Interviewer: The target is the DUF5666 domain-containing protein from Niastella: MAKSAKKAKPKPKPSIKTKGETVKPQALTASSLVATEAPHSQQVNIAFTFTGGLGQATAVLFRRGVLINMQSVSNSGNINFSNVQTGDVVAVNGVCAGKAVVAINTDTVPDSPEEFTAGLIIASYLIK

The starting nanobody, numbered sequentially along its chain, is: EVQLVESGGGLVQAGGSLRLSCVASGIILILHQMAWYRQPPGNERDWVATIKSSKIKYADSVKGRFTVSRDNAKNTLYLQMNSLEPEDTATYYCWDFDNQIWGQGTLVTVSS

Backbone model:
Amino acid sequence: MAKSAKKAKPKPKPSIKTKGETVKPQALTASSLVATEAPHSQQVNIAFTFTGGLGQATAVLFRRGVLINMQSVSNSGNINFSNVQTGDVVAVNGVCAGKAVVAINTDTVPDSPEEFTAGLIIASYLIK
Amino acid sequence: EVQLVESGGGLVQAGGSLRLSCVASGIILILHQMAWYRQPPGNERDWVATIKSSKIKYADSVKGRFTVSRDNAKNTLYLQMNSLEPEDTATYYCWDFDNQIWGQGTLVTVSS
Repeated sequence: MAKSAKKAKPKPKPSIKTKGETVKPQALTASSLVATEAPHSQQVNIAFTFTGGLGQATAVLFRRGVLINMQSVSNSGNINFSNVQTGDVVAVNGVCAGKAVVAINTDTVPDSPEEFTAGLIIASYLIK
Repeated sequence: EVQLVESGGGLVQAGGSLRLSCVASGIILILHQMAWYRQPPGNERDWVATIKSSKIKYADSVKGRFTVSRDNAKNTLYLQMNSLEPEDTATYYCWDFDNQIWGQGTLVTVSS
């Protein structure tokens, strides 16, 4: 029986194209977590914790040396990247007046979390 | 609905020990990256330890004194705290990285 997974409504896709399209992202619900996303399409959360002073940081997602996405935080917060693949690199650059902790929810090399003392935050994490 | 409930906090003398528990519902805890954080009174929340798959990492300030473990049958994360110091006084929180959900916290007070 070929009850194909009901295709998501694609109207949008599209995606990924030039201007002239309208795309409506939808919030995920608990039931949409049962949808069969491919394992290689993982979501990566980078959590920044600054204590004892202010901080800011930028995370840059690279795939084979090409910038795919980039986001920043001012003070403690989270950056989320979707569609992350094994072999991607998350580069983190920032500054903190006190301690900073960089934590990534997936397996990485080197392991996270990592602690940084006041000064520069410079790190790269290979996504496994 | 995902919920994390911490317990086991209380008043303890310096040098003493406590074990904190975080009971999870709405998730299978071993499938998630979990962490302990703490918030000293009047200060920011600070990282304590993380368990990812089977790897555990600790903040430098607690290495050798604190131990994380899991009981998968009870869907519970533990933090064993030994050689407690007054600087360990804080509300301790359980964190699920994957859902970005905090527990309600349990207060630990370490007196000299």

Designer: All structures and outcomes here are computed predictions, untested by experiment.

Interviewer: In the binder's CDR3, F97 rests against target A103 and N105, and D98 hydrogen-bonds to N105. With F97Q and D98N, does the binder hold on any differently?

Designer: Yes, it is predicted to hold on far better. Q97 hydrogen-bonds to the target's N45 side chain and the backbone of N45 and A103, while N98 only grazes N105. Glutamine's amide probably satisfies polar groups that phenylalanine cannot, though the two changes share the credit. This becomes the parent sequence.

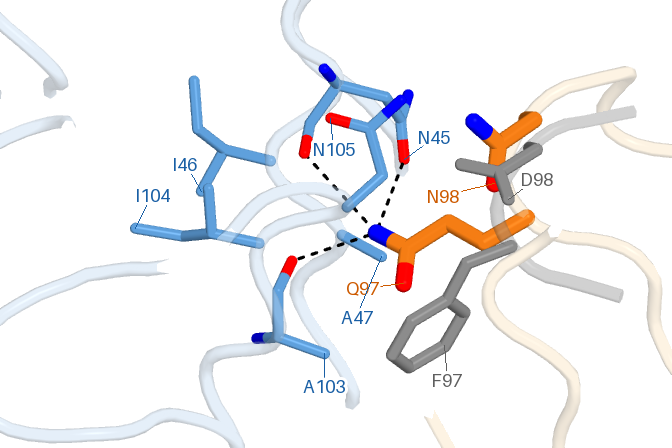
F97Q and D98N near target N45, A103 and N105, with old side chains gray, new ones orange and target residues blue. These views use one predicted model apiece and draw its polar contacts as dashes; the text goes by what most predictions agree on, which may be fewer bonds.

Interviewer: Binder K55, in CDR2, forms a salt bridge with target D111, and Q97 has those hydrogen bonds. Do K55R and Q97D undermine the parent sequence?

Designer: Yes, severely, in the prediction. No reliable binding arrangement emerges. Aspartate is shorter and cannot donate hydrogen bonds, a plausible cause, though K55R may contribute.

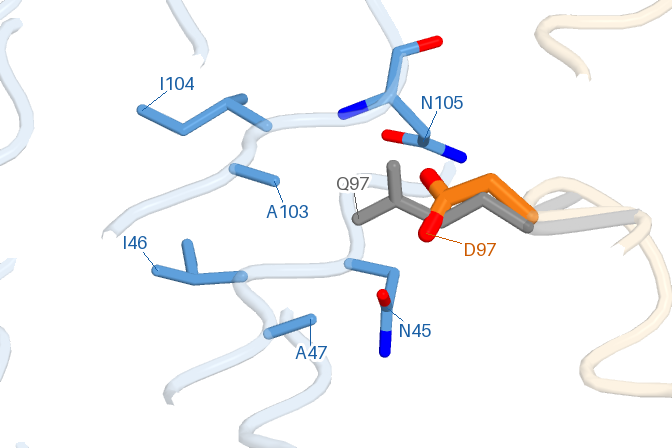
Q97D overlaid on the parent pose, near target N45, A103 and N105.

Interviewer: Should I expect Q97L alone, replacing that hydrogen-bonding amide, to boost binding?

Designer: No, expect a steep decline. The placement is uncertain. Leucine offers similar bulk without polar groups, suggesting that filling this space is insufficient.

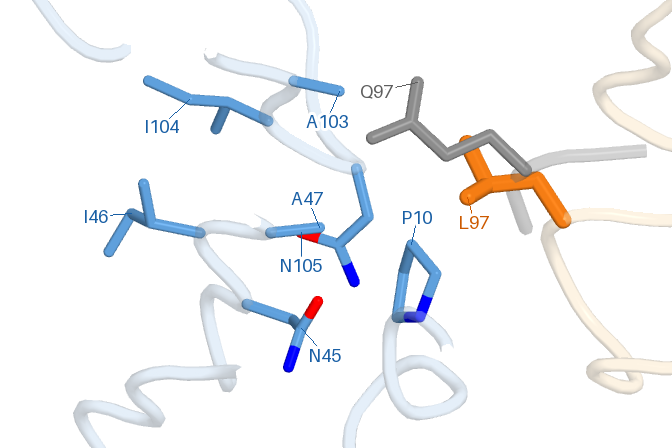
Q97L near target N45, A103 and N105.

Interviewer: Binder K57, in CDR2, lies against target P113 and hydrogen-bonds to its backbone. In CDR3, W95 touches target A47 and N99 has no steady partner. Are K57W, W95S and N99L harmful or helpful?

Designer: Very harmful, the prediction suggests. W57 covers target D111, S112 and P113 without the hydrogen bond, while S95 and L99 make no lasting contact. The binder shifts and Q97 loses some hydrogen bonds, so the damage may be spread across the interface.

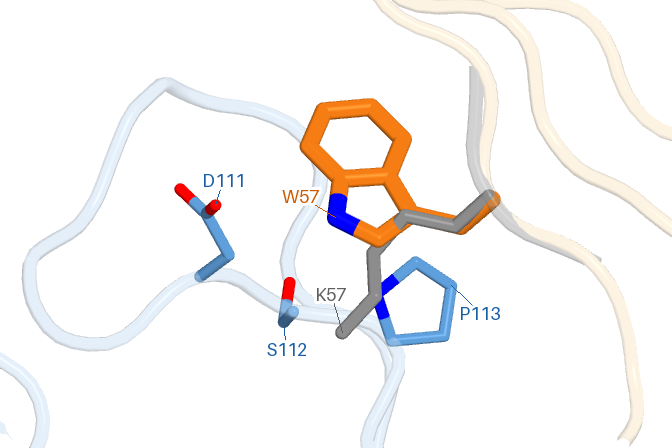
K57W beside target D111, S112 and P113.

Interviewer: Binder K55 pairs with target D111, and A59 in CDR2 brushes target E115. Do K55R and A59R give better affinity?

Designer: No, poorer predicted affinity. R55 bridges to both D107 and D111, but R59 sits near the target's K99. Repulsion between those positive charges may outweigh the added salt bridge.

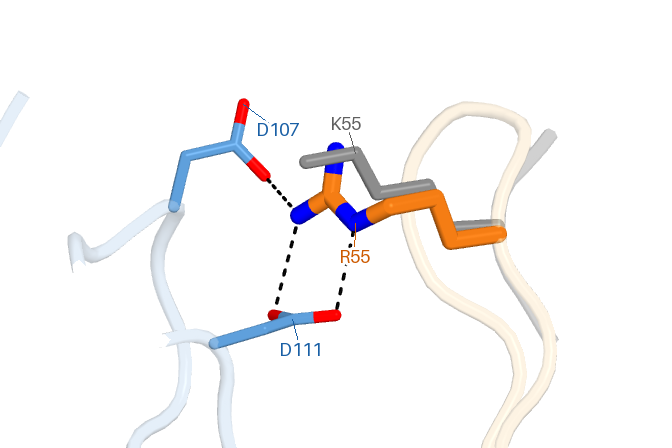
K55R with target D107 and D111.

Interviewer: Binder G26, in CDR1, has no steady contact, K57 holds target P113, and Q97 bonds to N45 and A103. Is combining G26Y, K57Y and Q97N an upgrade?

Designer: No, a large predicted downgrade, without a dependable pose. Asparagine keeps the amide but may fall short of glutamine's partners, and losing K57 could matter as much.

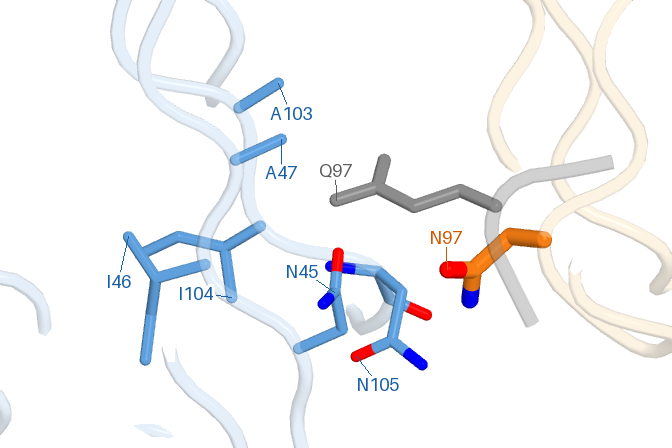
Q97N overlaid on the parent pose, near target N45, A103 and N105.

Interviewer: Binder I56, in CDR2, has no regular target partner. Does I56L alter the hold?

Designer: Not really, it is predicted to be about the same. Leucine also stays clear of the target, which probably explains the tolerance, although binder Y37 loses contact with target T49. The parent sequence stays.

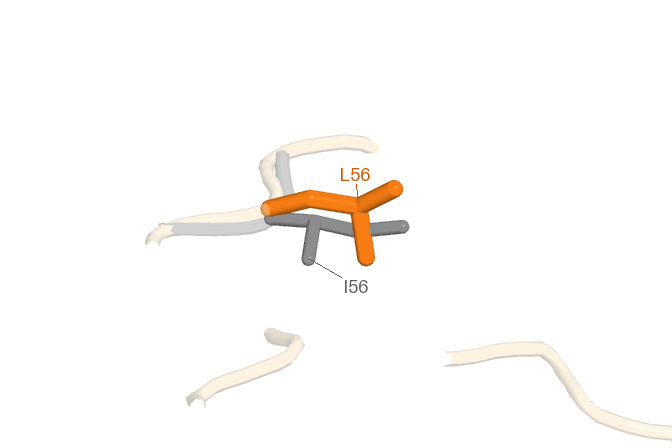
I56L, with the old binder overlaid on the new pose and no target residue close enough to draw.

Interviewer: Binder K55, K57 and A59 meet target D111, P113 and E115, respectively. Do K55E, K57N and A59T undermine the parent sequence?

Designer: Yes, predicted binding falls sharply, and the complex is unresolved. E55 would put a negative charge beside D111, and N57 may be too short to replace lysine.

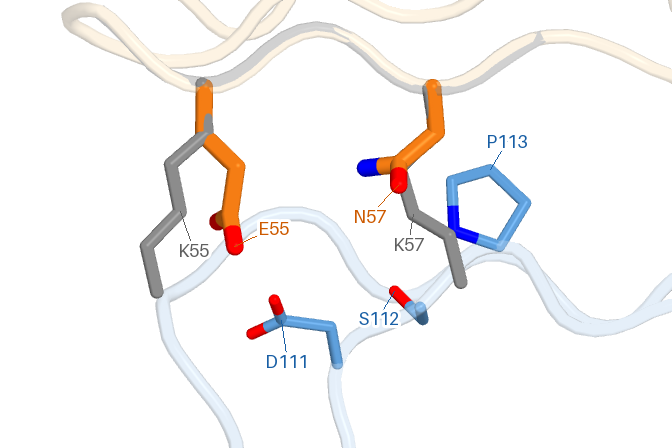
K57N and K55E overlaid on the parent pose, near target D111, S112 and P113.

Interviewer: Binder Q33, in CDR1, touches target N105 and bonds to the I104 backbone. K52, in CDR2, bonds to T106 and S112, and Q97 to N45 and A103. Should I expect Q33S, K52R and Q97F to boost binding?

Designer: No, expect a decline. R52 gains a salt bridge to target D107 and bonds to the I104 backbone, while S33 still touches N105. F97 packs broadly but loses glutamine's hydrogen bonds, making it the likeliest culprit.

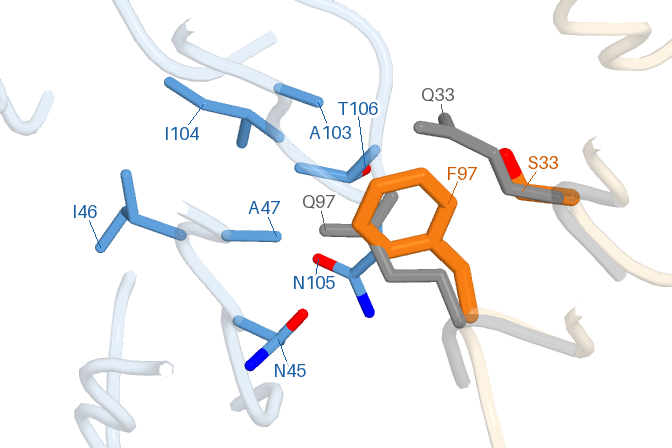
Q97F and Q33S near target N45, A47, A103 and N105.

Interviewer: Binder G26 has no steady partner, and N98 only skims target N105. Are G26R and N98V harmful or helpful?

Designer: Neither, by the prediction. R26 stays unengaged and V98 skims N105 too, so both positions seem peripheral in this pose. Neither change is kept.

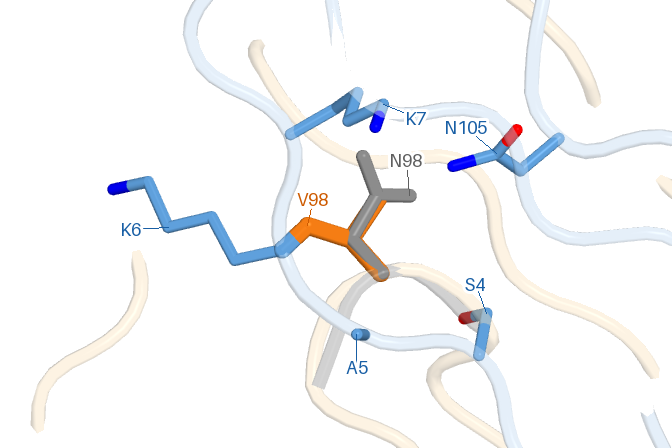
N98V near target N105, with the old binder overlaid on the new pose.

Interviewer: Binder T50, in CDR2, and K57 both press against target P113. Do T50S and K57E give better affinity?

Designer: No, far poorer predicted affinity, with no trustworthy pose. Serine removes a methyl group, while glutamate cannot donate lysine's hydrogen bond and may be repelled by nearby target D111.

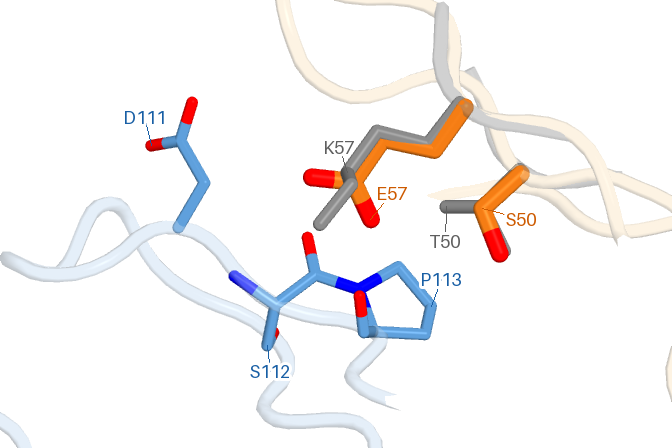
K57E and T50S overlaid on the parent pose, near target D111, S112 and P113.

Interviewer: Binder K57 bonds to target P113, N98 is marginal, and N99 has no stable contact. Is combining K57P, N98R and N99V an upgrade?

Designer: No, a major predicted downgrade. P57 touches P113 without hydrogen bonding, and R98 and V99 find no steady partners. The binder moves, and its framework D60 loses a backbone bond to target E115. Losing lysine's bond may contribute, but no variant isolates it.

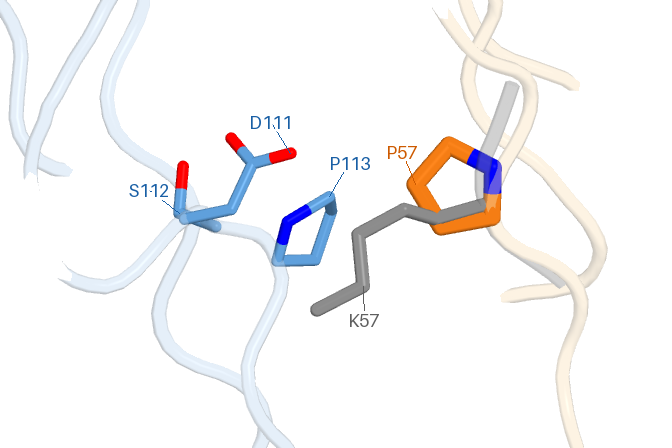
K57P beside target D111, S112 and P113.

Interviewer: Binder K52 hydrogen-bonds to target S112 and the T106 backbone. With K52R alone, does the binder hold on differently?

Designer: Yes, it is predicted to hold on better. R52 keeps the T106 bond, gives up S112 and forms a salt bridge with D107. The pose shifts, and binder N98 now bonds to target N105. Arginine's longer, broader tip probably reaches the acid and backbone together. This is the new parent sequence.

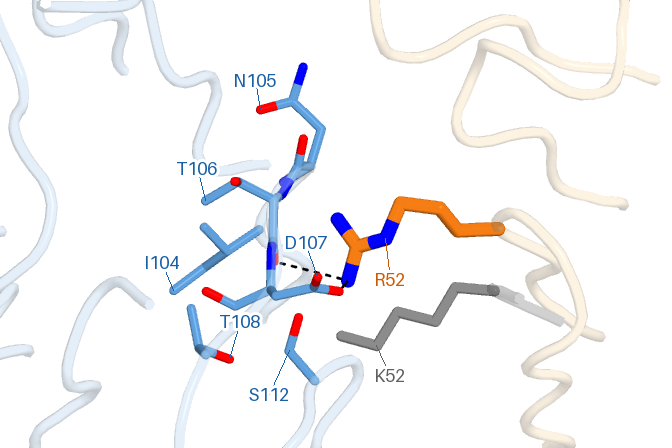
K52R near target T106, D107 and S112.

Interviewer: Binder I30 in CDR1 and S53 in CDR2 lack steady contacts, while Q33 meets target I104 and N105. Do I30E, Q33S and S53G undermine the parent sequence?

Designer: No, they build on it, with better predicted binding. S33 still touches N105, and R52 takes over the hydrogen bond to the I104 backbone. The smaller serine may make room for arginine, though E30 and G53, still unengaged, could help indirectly. All three carry forward.

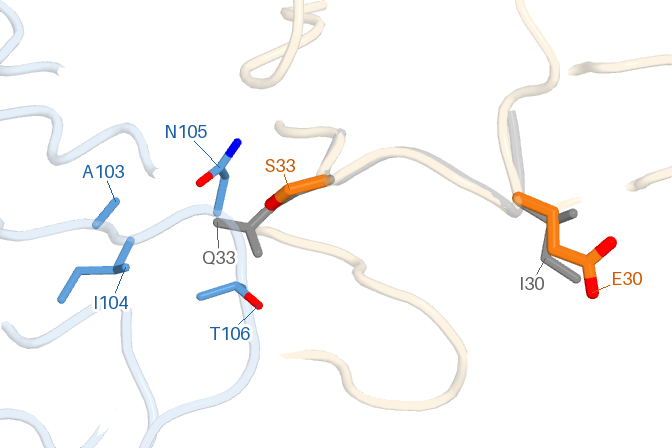
Q33S and I30E, with target I104, N105 and T106.

Interviewer: Binder T50 touches target P113, R52 engages I104, T106 and D107, and Y58 in CDR2 grazes E115. Should I expect T50I, R52P and Y58R to boost binding?

Designer: No, expect a steep decline, with no convincing pose. Proline cannot supply arginine's charge or hydrogen bond and may distort CDR2, though any of the three could contribute.

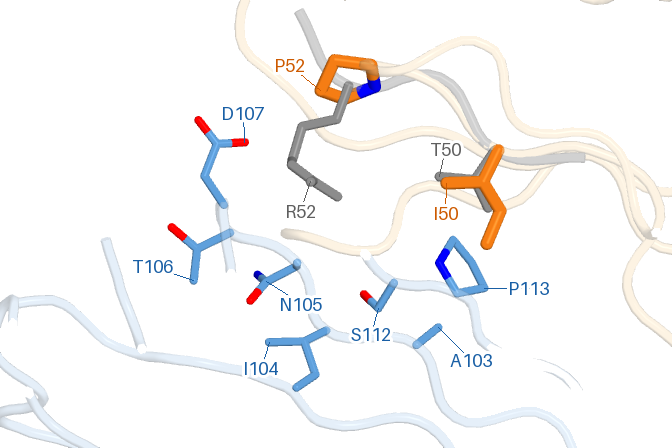
R52P and T50I overlaid on the parent pose, near target I104, D107 and P113.

Interviewer: Binder R52 bridges to target D107, and N98 bonds to N105. Are R52N and N98G harmful or helpful?

Designer: Very harmful, as modelled. N52 only brushes the target from I104 to D107, and G98 loses the hydrogen bond. Asparagine probably lacks both the reach and the charge this loop favors.

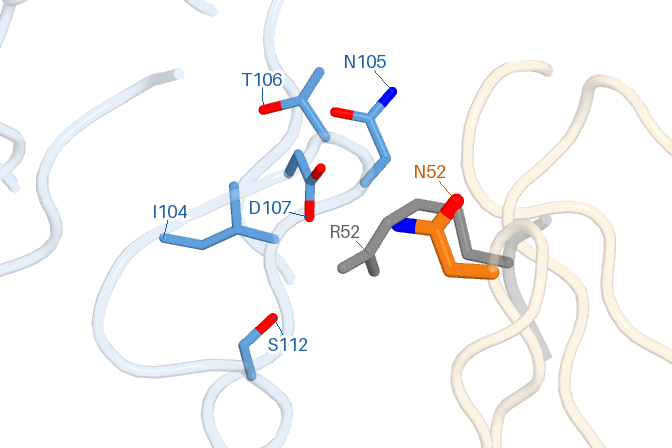
R52N near target I104, T106 and D107.

Interviewer: Binder T50 sits on target P113, R52 pairs with D107, and Q100 in CDR3 touches N78 and bonds to N80. Do T50V, R52G and Q100R give better affinity?

Designer: No, much poorer predicted affinity. V50 still touches P113, but G52 scarcely reaches the target, and R100 moves to target S76 and G77 as the pose shifts. Losing arginine's salt bridge plausibly contributes.

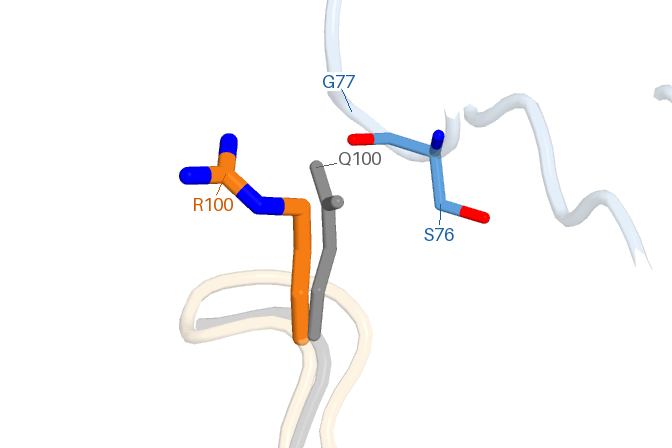
Q100R near target S76 and G77, with the old binder overlaid on the new pose.

Interviewer: Which design is best overall?

Designer: The one carrying I30E, Q33S, K52R, S53G, F97Q and D98N, predicted to bind far better than the start, with a confidently modelled interface: EVQLVESGGGLVQAGGSLRLSCVASGIILELHSMAWYRQPPGNERDWVATIRGSKIKYADSVKGRFTVSRDNAKNTLYLQMNSLEPEDTATYYCWDQNNQIWGQGTLVTVSS

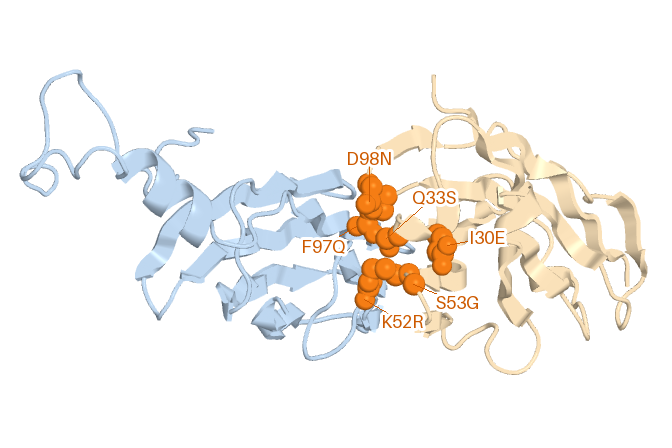
The final complex, with the target pale blue, the binder pale orange and the changed side chains as orange spheres.

Interviewer: What does this target want from a binder?

Designer: The predictions favor long side chains that donate hydrogen bonds to exposed target backbone. Binder position 97 suits glutamine, which meets target N45 and A103. Position 52 suits arginine, which joins the I104 backbone to D107, perhaps helped by a small residue at 33. Lysines at 55 and 57 serve target D111 and P113, though 57 is only ever changed in combination.

Around these, binder W47 packs against target V101, P113 and E115, D46 pairs with K99, W95 touches A47, and Q100 bonds to N80. Those roles rest mainly on the modelled contacts.

The predictions argue against hydrophobic or shortened residues at 97, short ones at 52, acids near target D111, and probably positive charge near target K99.